# Fitting a Nanobody to a Helical Face of a Hemerythrin

How does a binder hold on to helices whose greasy side chains lie beside polar and charged ones? Covering nonpolar surface is favorable, but any polar group buried along with it gives up water and needs a new partner. This is the problem posed by our site on the hemerythrin HHE cation-binding protein from Acidiferrobacter.

The target sequence: MSSFLAAQHRELDQLMEDADNACGTPQGAAAFARFREAMEHHLEIEERVLFPEFAQRTGPGGPLVVMRQEHDAIRGLLASGQDGQGAACRALFDTMTVLVSQHHLKEENVLYPMSDTLLADCAEGLLAAMREATVVHE

The starting binder, a 118-residue nanobody: EVQLVESGGGLVQPGGSLTLSCAASGFNFITVSMAWYRQAPGKKRELVAGVSIDGGTDYMDSVKGRFTISRDNAKNSVYLQMNSLRAEDTAVYYCAATYGLDESPFYWGQGTLVTVSS

A model of the two together, with the target as the first chain:
């Protein structure tokens, strides 16, 4: 599970860099839209497939409280960015890069290794569901 | 199952020493920041000392020079060496796991009582 989700993080990192570099260009809106759609889909996969099983095993609280808060913050930034234009675009990506990079590190270093351990008995089923959700979107 | 199990608490005279231990299981210990918190009667739980994944440490001002936090990644354990103990150090001490020392902990141990009395 952690390898699959970390690979999605690498794709998101590239899309984020592309959107950041396209700030202030005619391609900025399209680059931002590609990044937003991919990020929202990735967050949805985690929230729909991973988080419910993790929460069932760990009970209320734990590391998912922080992850849900940061997902909300990421969505807030995505909603505030509209077209990849101007100084607002650059300022948005200054904040987005820090938030997303720190969020991905927490997941890859803590949440995902815990998930591999705690959810080993259903890992193949969860991975299949995540792969199916990814394919359906594309 | 995630567990943080503290040990080493007890009764000690002022000026004495104790070593607290916390054994962690059920998660990837080397990727998590670890901390000791304490709660005295009628007070809020407060950070005493923390050790990050890269070995960086942080201490509350009143324990600097007296307490030393360390971690042993091979044993999945964190320690608090407490020297020159004072009555105001009397509290329940909790082991905790966090994403970072500036973050609220997401796992807590059951606590171990330290009593410093003359």

Every structure and outcome here is a computer prediction, and no binding has been measured. Numbering runs sequentially along each chain and follows no antibody scheme. Each candidate mutates the working design, meaning the best binder so far. At first that is the starting nanobody, which has no reliable placement on the target.

## F27L and E103D

Do F27L in CDR1 and E103D in CDR3, where the original contacts are unknown, weaken or strengthen the grip? Neither: the predicted grip is essentially unchanged. Placement stays uncertain, so there are no contacts to interpret, and we keep the starting design.

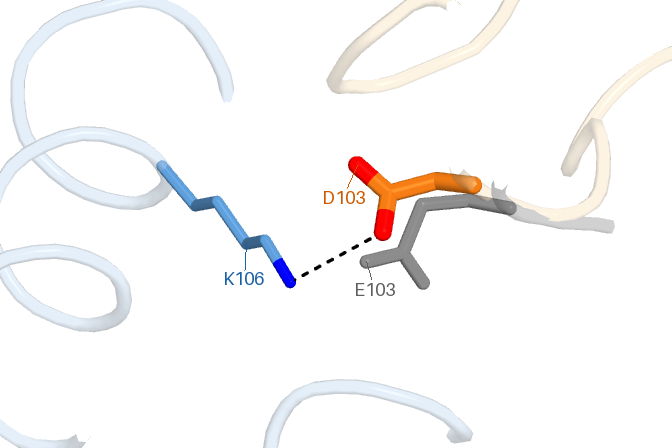
E103D is shown near target K106, with the old side chain gray, the new one orange and the target blue. Dashes in these pictures mark polar contacts in a single prediction; some don't hold up in repeat predictions, and the text doesn't count them.

## Y99F

What should we expect from Y99F, which removes a hydroxyl from a CDR3 residue with no assigned contacts? Predicted binding is comparable to that of the working design. F99 does settle against target P63, V66, M67, K106 and V110, a largely nonpolar patch, but the contacts bring no clear advantage and the candidate is set aside.

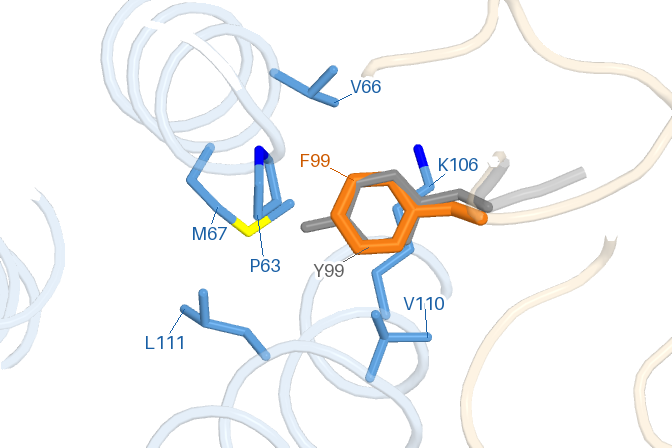
Y99F is shown among target P63, V66, M67, K106, V110 and L111.

## V32F and Y99L

Does a candidate with V32F in CDR1 and Y99L in CDR3, both replacing residues without known partners, retain less affinity? Yes, it is predicted to retain less. It has no dependable placement to explain the loss, and we cannot divide the blame between the mutations. Neither is kept.

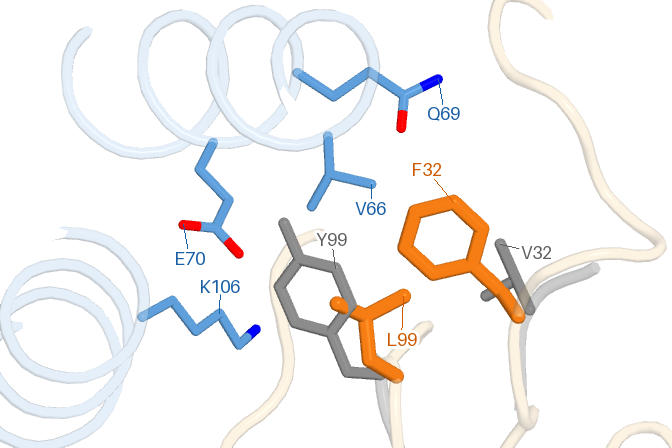
Y99L and V32F are shown with target V66, Q69, E70 and K106, the old binder laid onto the new pose.

## I53T and Y99F

Neither I53 in CDR2 nor Y99 has defined contacts, so is pairing I53T with Y99F an improvement or a regression? A large predicted improvement, and both mutations enter the working design.

F99 again lies against target P63, V66, M67, K106 and V110, while T53 makes no lasting contact. Since Y99F alone changes little, I53T matters in this background, although we never see it by itself. Perhaps threonine suits an exposed loop better than isoleucine, but the contacts do not explain the gain.

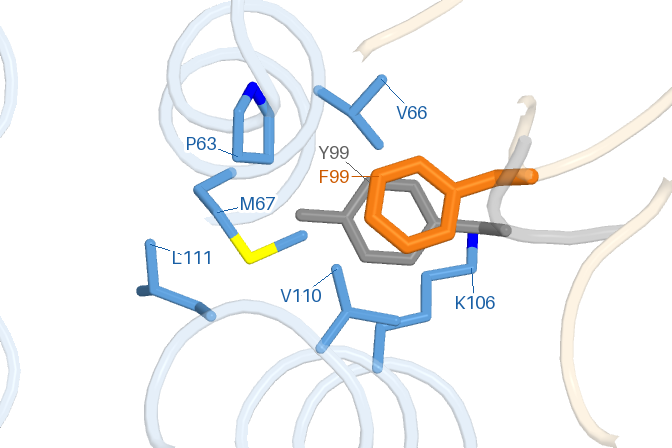
Y99F is shown with target P63, V66, M67, K106, V110 and L111.

## F106M

The binder's F106, in CDR3, rests on target G62, P63, V110 and M114. Does F106M loosen or tighten the grip? It greatly loosens the predicted grip and is rejected. The binder can no longer be placed with confidence. Methionine is also hydrophobic, so the flat, rigid shape of the ring probably matters.

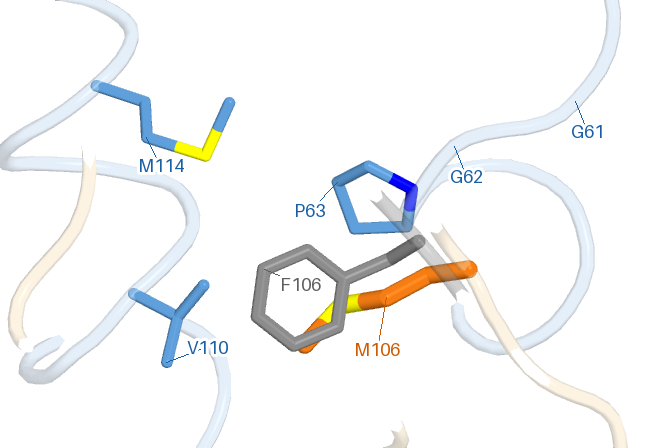
F106M is shown beside target G61, G62, P63, V110 and M114.

## N28F and F106D

N28 in CDR1 lies against target N109 and hydrogen-bonds to it, including backbone to backbone, while the binder's F106 covers its nonpolar patch. What is the expected outcome of N28F with F106D? Binding is predicted to be severely impaired, and we keep neither.

The placement becomes unreliable. Removing a polar partner and putting a charge against nonpolar surface could each do harm, and this pair cannot separate the two.

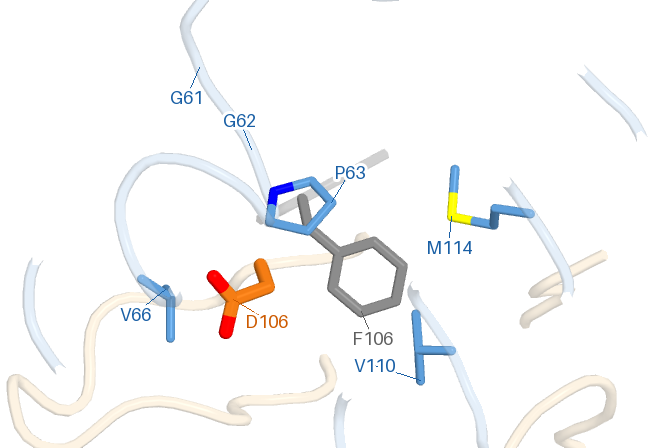
F106D is shown beside target G61, G62, P63, V66, V110 and M114.

## I30G

I30 in CDR1 has no consistent contact with the target. Does I30G leave the binder with less affinity? No, it is predicted to have more, and G30 joins the working design. Glycine makes no consistent contact either, so the effect seems indirect. It may let the loop bend more comfortably, or simply remove exposed hydrophobic bulk.

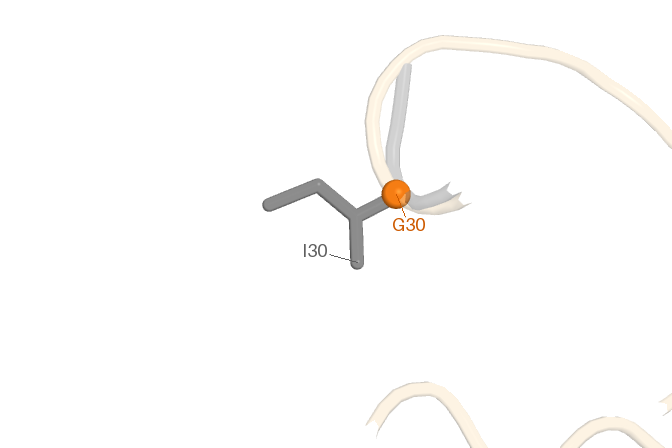
I30G is shown with no target residue close enough to draw.

## N28T

Is N28T, which replaces the binder's hydrogen-bonding partner for target N109, an improvement or a regression? A predicted regression, so N28 stays.

T28 sits instead against target M114 and T117. Binder V2 loses target T117, binder F27 loses target V110, and the backbone hydrogen bond between binder G26 and target M114 disappears. Threonine is polar too, but its short, branched side chain apparently cannot hold the loop in the same alignment.

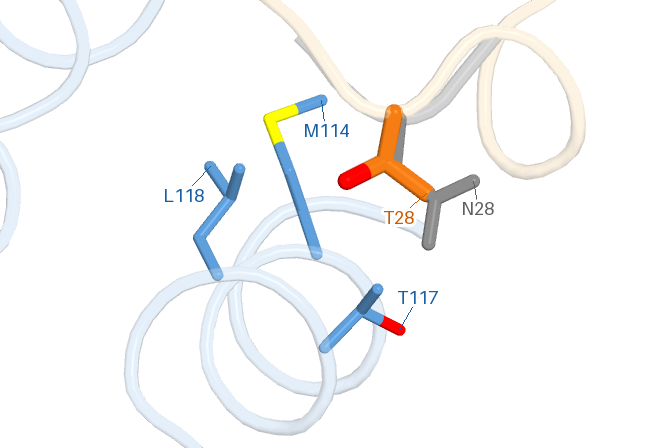
N28T is shown with target M114, T117 and L118, the old binder laid onto the new pose.

## F27S and T31K

In CDR1, F27 touches target V110 and T31 touches target N109. Do F27S and T31K together weaken or strengthen the hold? They weaken the modelled hold and are dropped.

K31 still meets target N109, but S27 moves to target M114 and binder V32 gains target V110. Binder V2 loses target T117, and both G26 and N28 lose their backbone hydrogen bonds to the target. Removing the ring may let the loop slip, though the lysine could contribute.

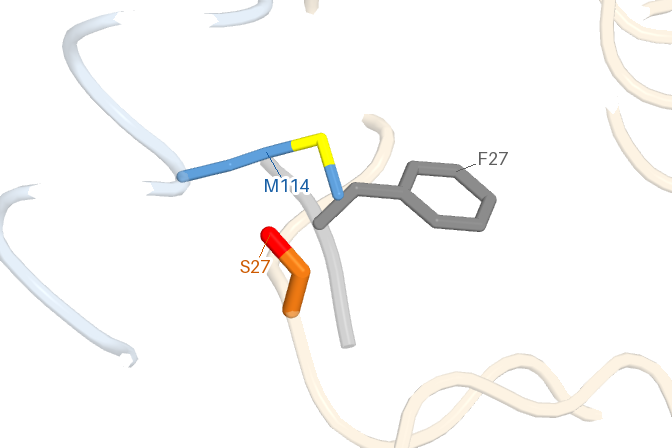
F27S is shown with target M114, the old binder laid onto the new pose.

## Y107L

Y107 in CDR3 leans on target M114. How should Y107L compare with the working design? Predicted binding is greatly improved, and we carry L107 forward. Yet leucine makes no persistent contact with the target, so no new interaction accounts for the result. One possibility is that the smaller side chain lets its neighbors settle better around that methionine.

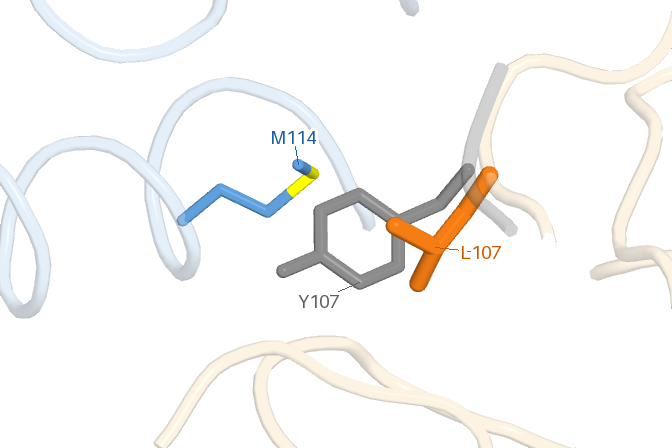
Y107L is shown near target M114.

## F27L

Does F27L, which exchanges the ring touching target V110 for a branched hydrocarbon, cost affinity? Yes, the predicted affinity is far lower, and F27 stays.

L27 shifts to target M114. Binder G26 loses its backbone hydrogen bond to that residue, and binder N28 loses its hydrogen bonds to target N109. The ring probably braces CDR1 so that these bonds can form. The same mutation seems harmless alongside E103D in the starting design, perhaps because there is no settled interface there to disrupt.

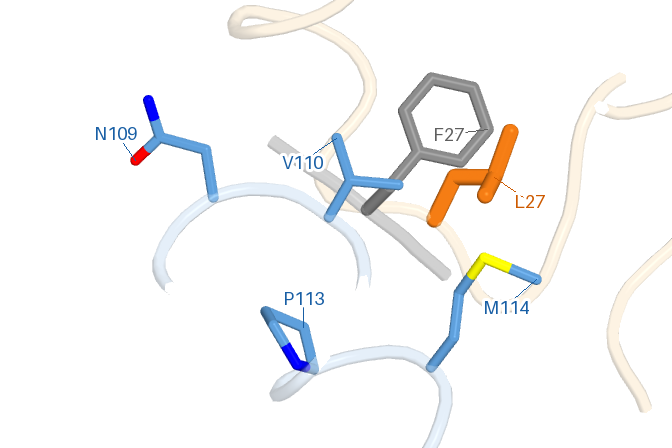
F27L is shown with target N109, V110, P113 and M114.

## V32L

V32 in CDR1 only grazes target V110. Is V32L a step forward or back? A large step back in predicted binding, so valine remains. L32 makes fuller contact with target V110, and binder F27 gains target M114. These added contacts do not explain the loss, but the extra bulk may crowd the loops out of their preferred fit.

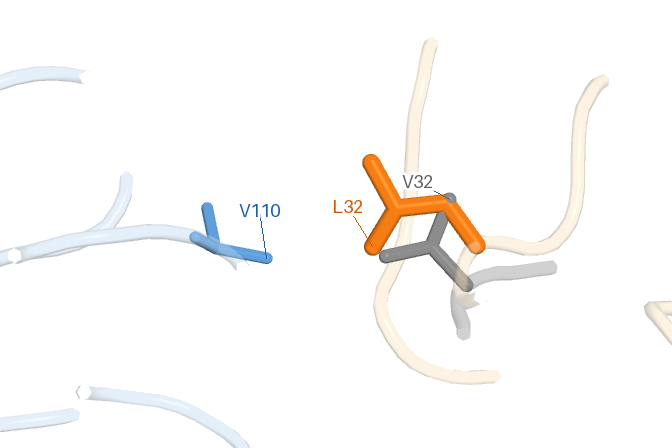
V32L is shown beside target V110.

## F99E

The binder's F99 lies among target P63, V66, M67, K106 and V110. Does F99E weaken or strengthen the grip? It sharply weakens the predicted grip and is discarded. No trustworthy placement remains. Glutamate could in principle pair with the target's lysine, but losing the ring and burying a charge among nonpolar neighbors probably costs much more.

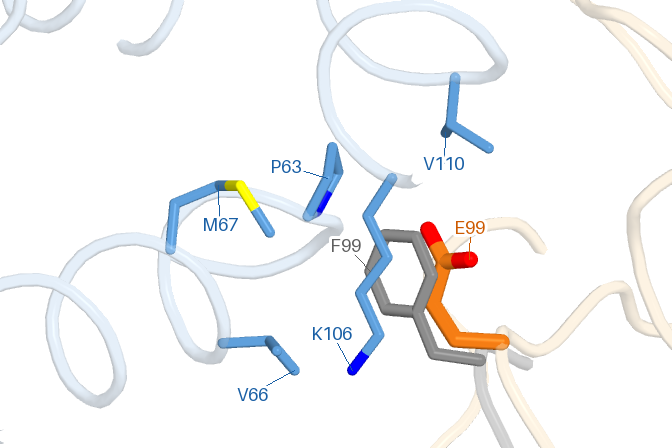
F99E is shown among target P63, V66, M67, K106 and V110.

## T31F

What do we expect from T31F, which enlarges a binder residue resting on target N109? Computed binding is comparable, so we keep T31. F31 spreads across target L105, K106, N109 and V110 without a clear benefit. Perhaps covering polar groups on this part of the helix offsets the added packing.

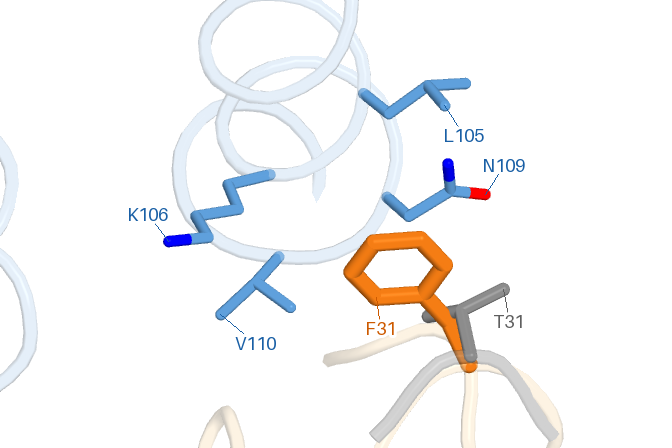
T31F is shown with target L105, K106, N109 and V110.

## F27Y

Does the binder retain less affinity with F27Y, which adds a hydroxyl to the ring touching target V110? No, predicted affinity is about the same, and the working design is unchanged. Y27 preserves that contact. Set beside the leucine and serine candidates, this suggests that an aromatic ring matters here and that the hydroxyl finds room.

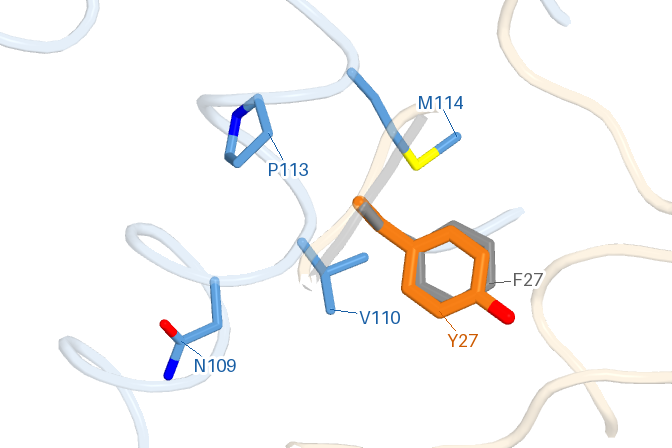
F27Y is shown with target N109, V110, P113 and M114.

## F106Y

Is F106Y, which adds a hydroxyl to the ring covering target G62, P63, V110 and M114, an improvement or a regression? A large predicted regression, and F106 stays. The binder's placement is again uncertain. The hydroxyl may lack space or a hydrogen-bond partner. Together with the methionine and aspartate candidates, this points to a need for both the shape and the nonpolar character of phenylalanine.

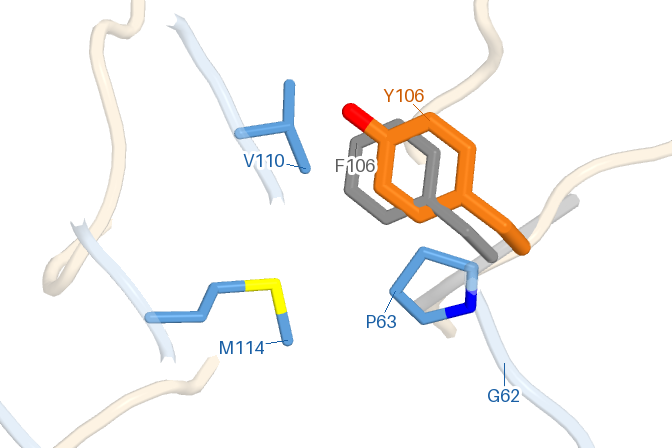
F106Y is shown beside target G62, P63, V110 and M114.

## What the target asks of a binder

The best design carries I30G, I53T, Y99F and Y107L. It is predicted to bind far better than the start, with a confidently modelled interface.

Its sequence: EVQLVESGGGLVQPGGSLTLSCAASGFNFGTVSMAWYRQAPGKKRELVAGVSTDGGTDYMDSVKGRFTISRDNAKNSVYLQMNSLRAEDTAVYYCAATFGLDESPFLWGQGTLVTVSS

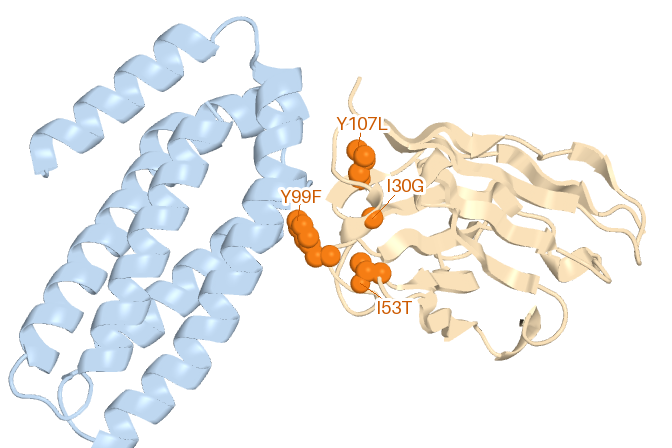
The final complex is shown with the target pale blue, the binder pale orange and the side chains that differ from the start as orange spheres.

The predictions favor two phenylalanines in CDR3: F99 against target P63, V66, M67, K106 and V110, and F106 against target G62, P63, V110 and M114. Beside them, they favor a CDR1 aligned for hydrogen bonding, with N28 paired to target N109, the G26 backbone bonded to target M114, and phenylalanine or tyrosine at position 27 resting on target V110. The framework's V2 adds contact with target M114, T117 and L118, while binder position 31 accepts either threonine or phenylalanine.

Away from direct contact, the predictions prefer the smaller G30, T53 and L107 in the binder. They disfavor a negative charge at binder position 99, methionine or tyrosine at 106, loss of the ring at 27, threonine at 28 and extra bulk at 32, even when that bulk touches more of the target.